# Substitutions in an antibody Fv against a Traorella HD domain-containing protein

The target is an HD domain-containing protein from Traorella, or possibly one domain of it: MKRLERVKSDIFKLYDTIENDFNRQLCRNHHLNVYHEIEKLTDNECLHIAALLHDIGTYLGFRGKHALTSAKFAKEFLEKYHCFNDEELKLIYDVIALHSNKDKVDFYEAELLKQADMNAHHLEDLW

The starting antibody Fv is: VH: EVQLVESGGGLVRPGRSLRLSCTVSGFTSKIFYLSWVRQAPGKGLEWISFIISFLKFETKEYAASVKGRFTISRDDSKNIAYLQMNSLKTEDTAVYYCTRIGNLYSGKKITYGMDVWGQGTTVTVSS VL: DIQMTQSPSSLSASVGDRVTITCRTSQDIEDDLAWYQQKPGKAPKLLIFDADNLHTGVPSRFSGSGSGTVFTLTISSLQPEDFAAYYCQQQFDIIYTFGQGTRLEIK

Predicted starting complex, target first:
């Protein structure tokens, strides 16, 4: 079984713990939208996983430094699978930690996640 | 209704260890989100630690005053949280509360809060 | 850590009075502030979250306001059961902090 599919299932089980129906759907839809946008930009599985986790801290109630908190939680979430090497975990951490820093240009993969996040927000604003 | 009962408090000498338990009943949430808060005699509330746990995901944080000496943990098979207190000092004398950090809804965003509290257990550290 | 400073540290008031308690934070925490009430010998009780949202079952005489670094808790018409300690608390950072507390005593 592909590790993306296994991780994706468990990520959405975590998001489904949100009790309010509106907030649960908002969380699910935003992460799915970013995931679909990042799929258009890259085949890199680590970036696909990062898209699914990039706002986990916000949806667990941590708004201050949400990108850094989300990166921490994403790394802790993924470490338990024992199928990601240190370079993969670092990449996922770094792109999530930087994703809200839209007024700066960071390394290539971080810019892909920023772009996917911005594209998803534009789609969500049309609704 | 969610209810929390602390146990394990008592009189101990400085340098010794003590383990507190928090038993959660009426628990219906799929995510385990619980904190310890203490109150020294005649003083205010001091946050000590939290644990968030769901499936493989687990994250813990500690106040600087206890980091390295106290450990929060969960029994996976039961709704029980523990606070292991090592190298106890006289300034650790307090009533120790466990509290559920629950999902709260404000109509706009996801918020968490300490919405259920136990009655507390008293720890006295004296020579 | 985010420092939380309450004022006043204590006050005396009569039933029916309007009471205001202030919480100041060492940095901008948006609206991620909660207020708790604690009666003597009892566990704290959540009153307000996100600065201005009443928790379920809290009487409407309680209200909160503020954002950024200055927050207030107001009791519009003090009742006998409101004489207690009050604490502000932030969850903006992953390291939670409480204010030092305000004791509200009967005059």
């Amino acid at each position: 079984m592909k590790r993306l599919e296994r991780v994706k299932s468990d990520i959405f089980k975590l998001y489904d713990t949100i009790e309010n129906d509106f907030n649960r759907q908002l969380c699910r839809n935003h992460h799915l939208n970013v995931y679909h946008e990042i799929e258009k930009l890259t085949d890199n599985e680590c970036l696909h996983i990062a898209a699914l986790l990039h706002d986990i801290g916000t949806y667990l109630g941590f708004r201050g430094k949400h990108a850094l908190t989300s990166a921490k939680f994403a790394k802790e979430f993924l470490e338990k699978y024992h199928c990601f090497n240190d370079e993969e975990l670092k990449l996922i951490y770094d792109v999530i930690a930087l994703h809200s820093n839209k007024d700066k240009v960071d390394f290539y993969e971080a810019e892909l996640l920023k772009q996917a996040d911005m594209n998803a927000h534009h789609l969500e604003d049309l609704w | 209704e969610v209810q929390l009962v602390e146990s394990g408090g008592g009189l101990v000498r400085p340098g010794r260890s003590l383990r507190l338990s928090c038993t959660v009943s009426g628990f219906t949430s799929k995510i385990f989100y619980l904190s310890w808060v203490r109150q020294a005699p005649g003083k205010g509330l001091e946050w000590i630690s939290f644990i968030i746990s769901f499936l493989k995901f687990e994250t813990k944080e500690y106040a600087a005053s206890v980091k390295g000496r106290f450990t929060i943990s969960r029994d996976d098979s039961k709704n029980i949280a523990y606070l292991q207190m090592n190298s106890l000092k006289t300034e650790d004398t307090a009533v120790y509360y466990c509290t559920r950090i629950g999902n709260l809804y404000s109509g706009k965003k996801i918020t968490y809060g300490m919405d259920v509290w136990g009655q507390g257990t008293t720890v006295t550290v004296s020579s | 850590d985010i420092q939380m400073t309450q004022s006043p540290s204590s006050l005396s008031a009569s039933v029916g009075d309007r009471v205001t308690i202030t919480c100041r934070t060492s940095q901008d925490i948006e609206d991620d502030l909660a207020w708790y009430q604690q009666k003597p010998g009892k566990a704290p009780k959540l009153l307000i979250f996100d600065a201005d949202n009443l928790h379920t079952g809290v009487p409407s005489r309680f209200s909160g306001s503020g954002s950024g670094t200055v927050f207030t808790l107001t009791i519009s018409s003090l009742q006998p059961e409101d004489f207690a300690a009050y604490y502000c608390q932030q969850q903006f950072d992953i390291i939670y902090t409480f204010g030092q507390g305000t004791r509200l005593e009967i005059k």

Numbering runs sequentially along each chain and follows no antibody scheme. Binding has not been measured, and every structure and outcome here is a computed prediction.

The site combines helices and loops. On the target helices, Leu14, Leu60, Phe73 and Phe77 offer a hydrophobic surface to CDR-H2. In the target loop from Gly61 to Lys65, Phe62 and Arg63 each meet both antibody chains, while CDR-H3 also reaches target Ile18 to Asn23 and Tyr59. Each mutant is compared with the reference, the best design so far, which at first is the starting Fv.

## Heavy-chain T59E and Y112F

With heavy-chain T59E and Y112F, the Fv is predicted to be a far poorer binder than the reference. In CDR-H2, Thr59 hydrogen-bonds to target Lys72 and Glu76 and rests against Phe73. In the mutant the pose shifts, and Glu59 bonds instead to the backbone of target Arg63 and Gly64. In CDR-H3, Phe112 stays against target Leu60 and Gly61 but loses the tyrosine's bond to the Tyr59 backbone. Heavy-chain Tyr33 and Phe50 also leave target Phe62. Repulsion between the new glutamate and target Glu76 may drive the shift, though neither substitution is isolated. Both are dropped.

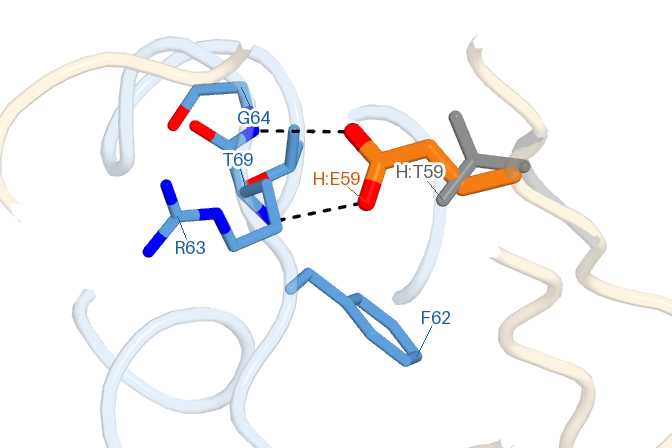
Heavy-chain T59E, with the old binder laid onto the new pose, showing the old side chain in gray, the new in orange and target Phe62, Arg63, Gly64 and Thr69 in blue. Only one of the repeated predictions is pictured each time, with dashes for its possible hydrogen bonds; the description keeps to bonds found in a majority of the models.

## Heavy-chain F54T and I110V

The expected effect of heavy-chain F54T with I110V is that binding gets much weaker. Phe54 in CDR-H2 covers target Lys13, Leu14 and Thr17, and Ile110 in CDR-H3 fits against target Ile18, Asn23 and Tyr59. Both replacements offer less hydrophobic surface, a plausible cause, but the mutant cannot be placed reliably enough to read its contacts. The reference stands.

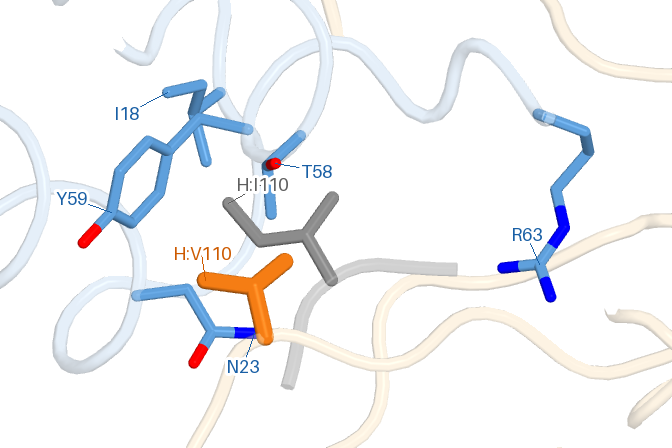
Heavy-chain I110V with target Ile18, Asn23, Thr58, Tyr59 and Arg63.

## Heavy-chain L55D and Y112L

The predicted grip of the heavy-chain L55D and Y112L mutant loosens sharply. Leu55 in CDR-H2 touches target Asp10, so an aspartate there may be repelled. Leucine at heavy-chain 112 lacks the ring and hydroxyl that meet target Tyr59 to Gly61. No dependable pose emerges to test either explanation, and neither substitution is kept.

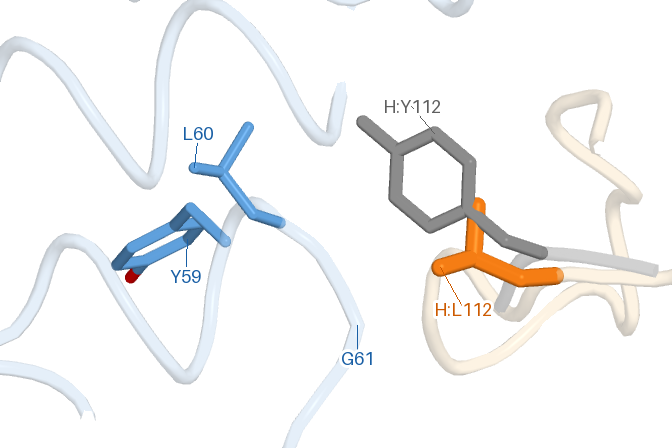
Heavy-chain Y112L, laid onto the earlier design's pose, with target Tyr59, Leu60 and Gly61.

## Heavy-chain K56N

Heavy-chain K56N gives a binder predicted to be on par with the reference. Lys56 in CDR-H2 lies along target Lys80 and Tyr81, close to the like charge of Arg6. Asparagine removes that charge and still meets target Lys80, but loses Tyr81. The effects may cancel, or both may be small. The lysine stays.

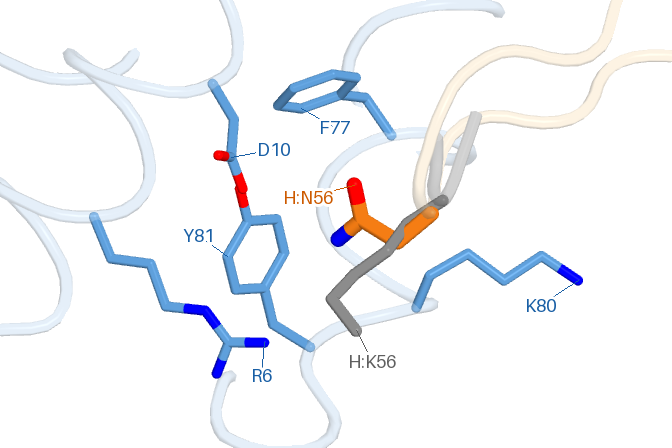
Heavy-chain K56N with target Arg6, Asp10, Phe77, Lys80 and Tyr81.

## Heavy-chain Y112S and light-chain E30S

Heavy-chain Y112S with light-chain E30S is expected to make binding much weaker. Heavy-chain Tyr112 engages target Tyr59 to Gly61, whereas Glu30 in CDR-L1 only grazes target Arg63. Loss of the aromatic ring is therefore the likelier cause, although the substitutions come together and the mutant's placement is uncertain. Both are discarded.

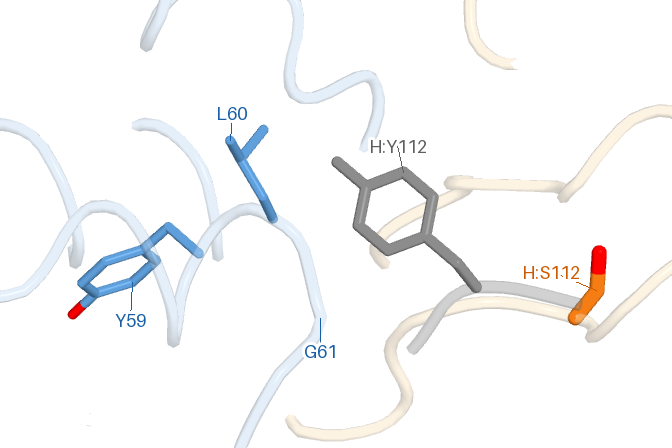
Heavy-chain Y112S, laid onto the earlier design's pose, with target Tyr59, Leu60 and Gly61.

## Heavy-chain I110L and light-chain Y96R

With heavy-chain I110L and light-chain Y96R, the modelled grip tightens. Heavy-chain Leu110 keeps the isoleucine's contacts with target Ile18, Asn23 and Tyr59 and its backbone hydrogen bond to Arg63. In CDR-L3, Arg96 takes the tyrosine's place against target Phe62, where a positive charge could interact favorably with the ring. Elsewhere, heavy-chain Tyr33 gains a bond to the target Leu60 backbone, while heavy-chain Leu55 leaves target Asp10. Neither substitution can be credited alone, and both enter the new reference.

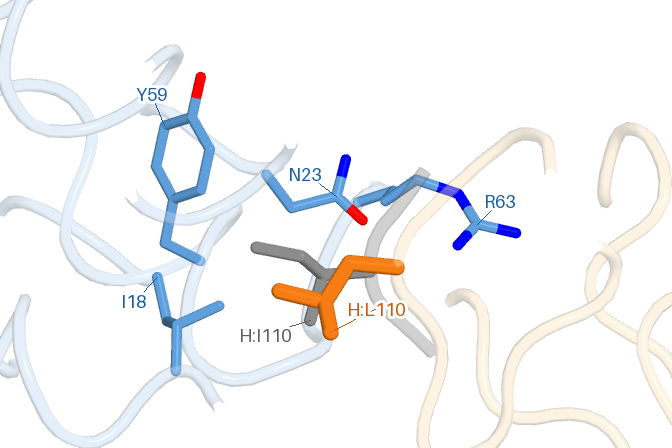
Heavy-chain I110L with target Ile18, Asn23, Tyr59 and Arg63.

## Heavy-chain Y33R

Heavy-chain Y33R is predicted to make a better binder than the reference. Tyr33 in CDR-H1 touches target Phe62 and bonds to the Leu60 backbone. Arginine lies against target Leu60 instead and bonds to the backbone of both Tyr59 and Leu60. A long hydrogen-bond donor suits exposed carbonyls, but the gain may also reflect resettling nearby: heavy-chain Leu55 regains target Asp10, and heavy-chain Phe57 leaves target Phe73. Y33R is carried forward.

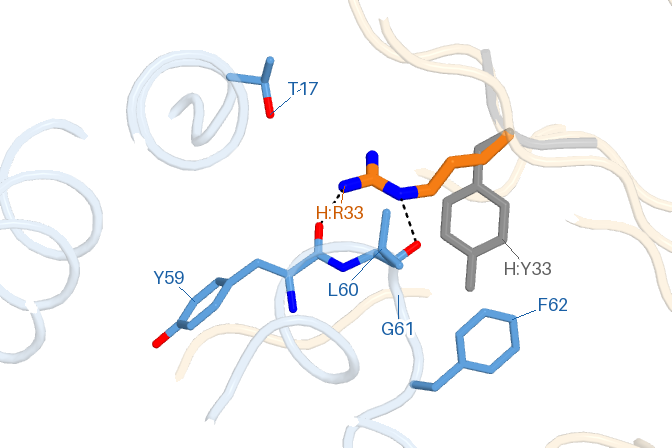
Heavy-chain Y33R with target Thr17, Tyr59, Leu60, Gly61 and Phe62.

## Heavy-chain F57V and light-chain F92L

Heavy-chain F57V with light-chain F92L is predicted to make binding much weaker. Phe57 in CDR-H2 sits among target Leu60, Glu76 and Phe77, and Phe92 in CDR-L3 lies over target Gly64 and Lys65. Smaller aliphatic side chains may fail to cover these surfaces, though the mutant yields no trustworthy pose to confirm it. Both phenylalanines stay.

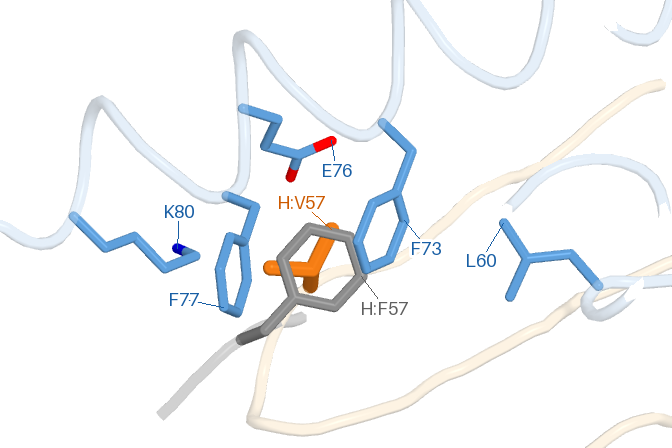
Heavy-chain F57V with target Leu60, Phe73, Glu76, Phe77 and Lys80.

## Heavy-chain F54M and light-chain D50Y

The predicted grip of the heavy-chain F54M and light-chain D50Y mutant loosens greatly. Heavy-chain Met54 retains target Leu14 but loses Lys13. In CDR-L2, Asp50 forms a salt bridge with target Arg63, which the tyrosine only brushes. Heavy-chain Arg33 also stops resting against target Leu60. Loss of the ring at heavy-chain 54, of the charge pair, or of both could explain the result. The reference is unchanged.

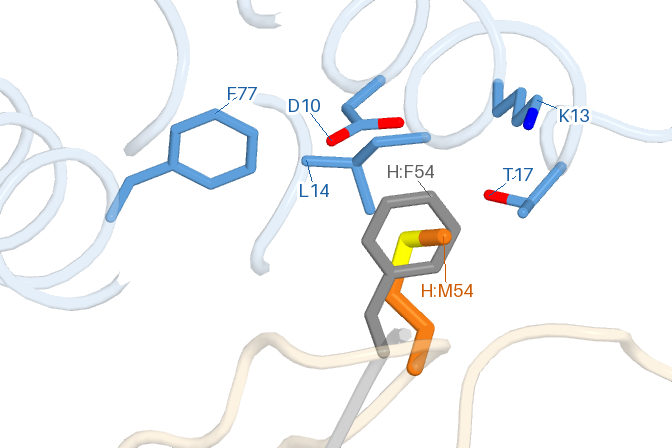
Heavy-chain F54M with target Asp10, Lys13, Leu14, Thr17 and Phe77.

## Heavy-chain N103Q and light-chain D32L

Heavy-chain N103Q with light-chain D32L is expected to give a better binder than the reference. Asn103 in CDR-H3 bonds to the target Glu19 backbone, and the longer glutamine reaches that of Thr17 too. In CDR-L1, Leu32 gives up the aspartate's salt bridge and simply lies against target Arg63, which gains a hydrogen bond from heavy-chain Thr111. The lost charge may be affordable because light-chain Asp50 still pairs with that arginine. Both substitutions join the reference, their separate shares unknown.

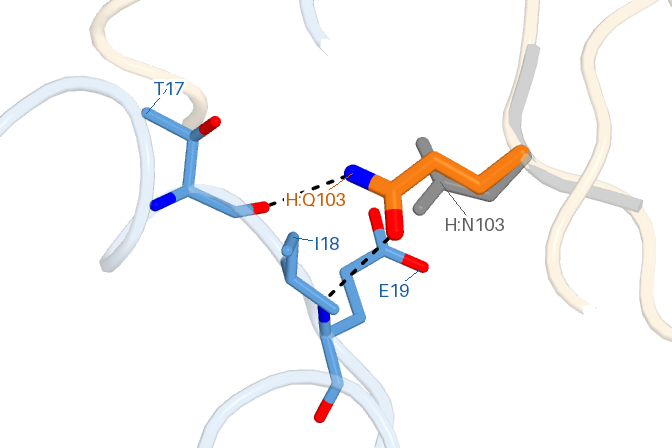
Heavy-chain N103Q with target Thr17, Ile18 and Glu19.

## Heavy-chain R33K

Heavy-chain R33K is expected to make binding neither stronger nor weaker. Lysine keeps the bond to the target Tyr59 backbone and still touches Leu60, but no longer bonds to it. Heavy-chain Tyr112 gains a bond to the target Tyr59 backbone, and heavy-chain Phe54 regains target Thr17, perhaps compensating. The arginine is retained.

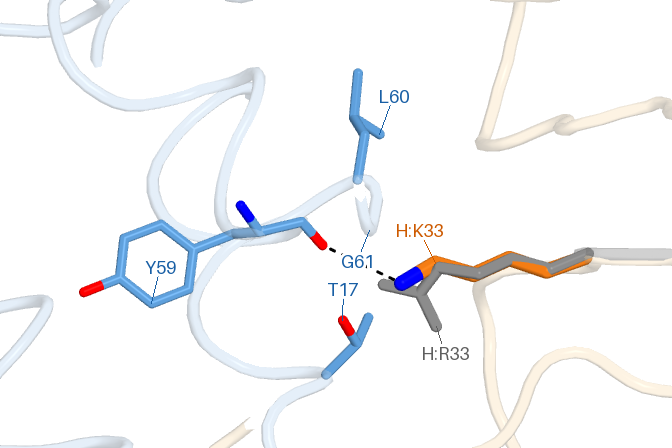
Heavy-chain R33K with target Thr17, Tyr59, Leu60 and Gly61.

## Heavy-chain F50H

The modelled grip of the heavy-chain F50H mutant neither tightens nor loosens. Either ring at this CDR-H2 position meets target Phe62, suggesting that a more polar ring serves equally well. The salt bridge from heavy-chain framework Glu61 to target Lys72 disappears at no evident cost. The substitution is not adopted.

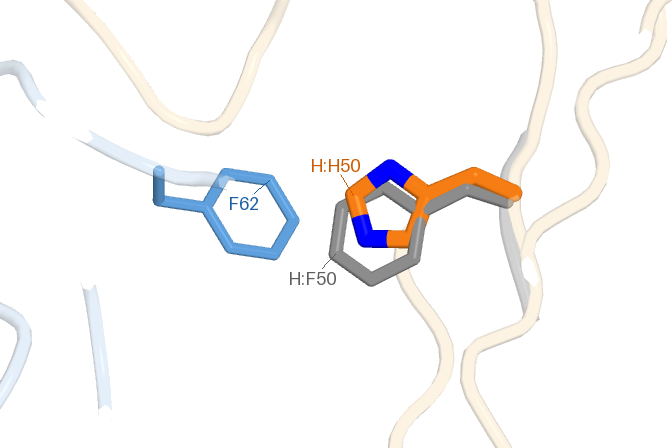
Heavy-chain F50H with target Phe62.

## Heavy-chain F50Y and K56Y

With heavy-chain F50Y and K56Y, predicted binding is on par with the reference. Heavy-chain Tyr50 preserves the contact with target Phe62. Heavy-chain Lys56 now scarcely reaches target Lys80, whereas tyrosine lies against target Lys80 and Tyr81 and hydrogen-bonds to Asp10 and Tyr81. The contacts do not explain why these additions bring no gain. Neither substitution is kept.

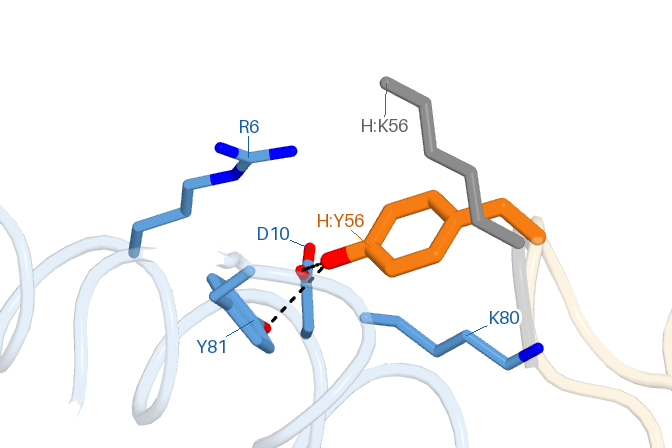
Heavy-chain K56Y with target Arg6, Asp10, Lys80 and Tyr81.

## Heavy-chain T111W and light-chain D50E

The expected effect of heavy-chain T111W with light-chain D50E is that binding stays about the same. In CDR-H3, Trp111 remains against target Arg63 without the threonine's hydrogen bond. Light-chain Glu50 loses the salt bridge and finds no lasting contact. The broad indole ring and a restored bond from the heavy-chain Leu110 backbone to target Arg63 may offset these losses. The reference stands.

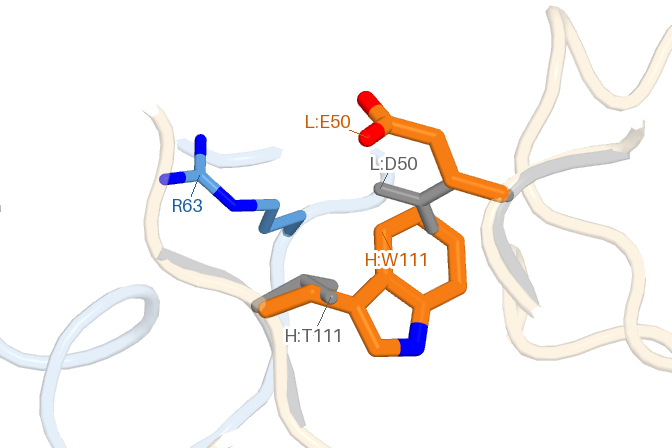
Heavy-chain T111W and light-chain D50E with target Arg63.

## Heavy-chain R33V and T59G

The predicted grip of the heavy-chain R33V and T59G mutant is about unchanged. Heavy-chain Val33 forfeits the bonds to the target Tyr59 and Leu60 backbone and touches Phe62 instead. Heavy-chain Gly59 loses target Phe73 and the bond to Glu76. New hydrophobic contacts may compensate, as heavy-chain Ile31, Ile52 and Phe54 reach target Leu14, Phe73 and Ile11, respectively. The lost hydrogen bonds thus appear replaceable, but the pair is not carried forward.

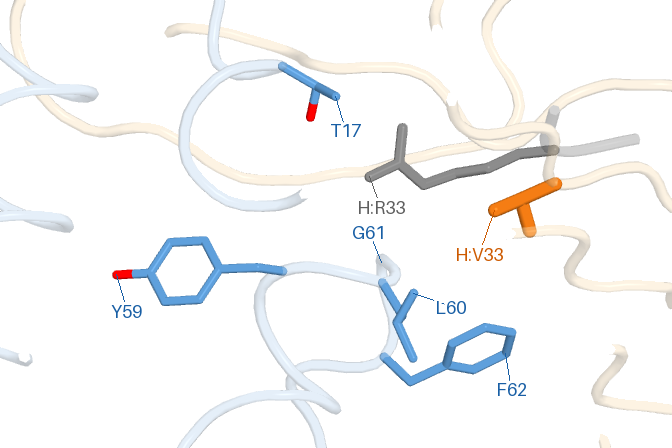
Heavy-chain R33V with target Thr17, Tyr59, Leu60, Gly61 and Phe62.

## Heavy-chain Y112F and light-chain F92Y

Heavy-chain Y112F with light-chain F92Y is predicted to bind on par with the reference. Heavy-chain Phe112 keeps target Gly61 but loses Tyr59, and light-chain Tyr92 covers target Gly64 and Lys65 as before. Both positions remain aromatic, which may matter more than a hydroxyl. This also points toward T59E as the trouble in the first mutant, although the backgrounds differ. Neither substitution is adopted.

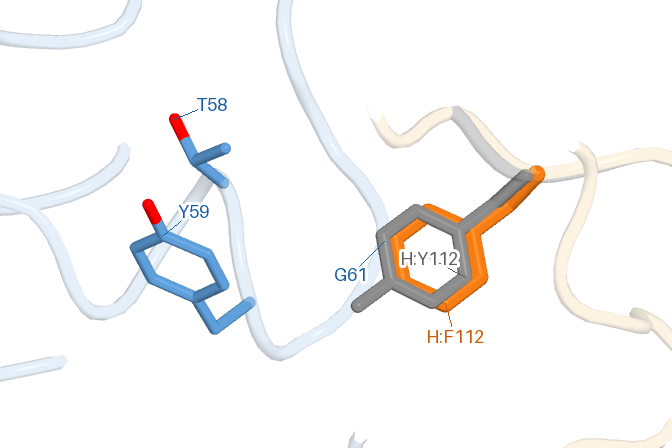
Heavy-chain Y112F with target Thr58, Tyr59 and Gly61.

## The design with heavy-chain Y33R, N103Q and I110L and light-chain D32L and Y96R

The best design overall carries these five substitutions. It is predicted to bind far better than the starting Fv, and its interface is modelled with confidence.

Its sequence is: VH: EVQLVESGGGLVRPGRSLRLSCTVSGFTSKIFRLSWVRQAPGKGLEWISFIISFLKFETKEYAASVKGRFTISRDDSKNIAYLQMNSLKTEDTAVYYCTRIGQLYSGKKLTYGMDVWGQGTTVTVSS VL: DIQMTQSPSSLSASVGDRVTITCRTSQDIEDLLAWYQQKPGKAPKLLIFDADNLHTGVPSRFSGSGSGTVFTLTISSLQPEDFAAYYCQQQFDIIRTFGQGTRLEIK

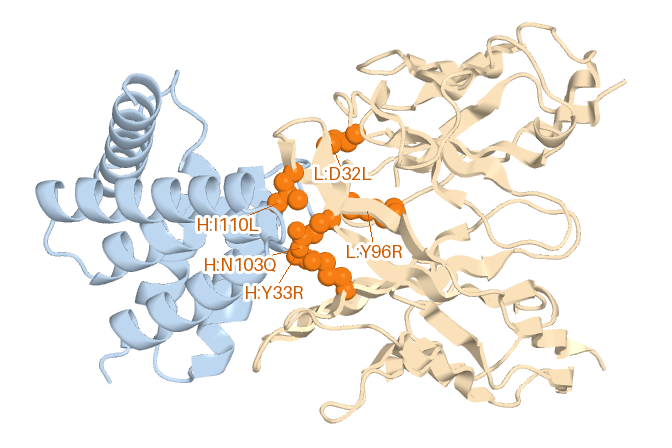
The whole final complex, with the target in pale blue, the binder in pale orange and the side chains that differ from the start as orange spheres.

## What this target wants from a binder

The predictions favor aromatic rings at heavy-chain 54 and 57 against the target helices, at heavy-chain 112 over target Gly61, and at light-chain 92 over target Gly64 and Lys65. Every mutant that removes one of these rings is predicted to bind far worse, though each also carries a second substitution.

Around target Phe62, they favor light-chain Arg96, introduced together with heavy-chain Leu110, and accept phenylalanine, histidine or tyrosine at heavy-chain 50. At heavy-chain 33, arginine is preferred to tyrosine, the only gain traced to a single substitution. Lysine matches it, as does valine paired with heavy-chain Gly59. Heavy-chain Gln103, which reaches the target backbone at Thr17 and Glu19, is favored in combination with light-chain Leu32. Target Arg63 appears well served by mixed nonpolar and polar partners, here light-chain Leu32 and Asp50 and heavy-chain Thr111.

The predictions argue against shrinking the aromatic anchors. More tentatively, they disfavor acids at heavy-chain 55 and 59, near target Asp10 and Glu76, along with valine at heavy-chain 110 and tyrosine at light-chain 50. Heavy-chain 56 tolerates change, but added contacts there bring no predicted benefit.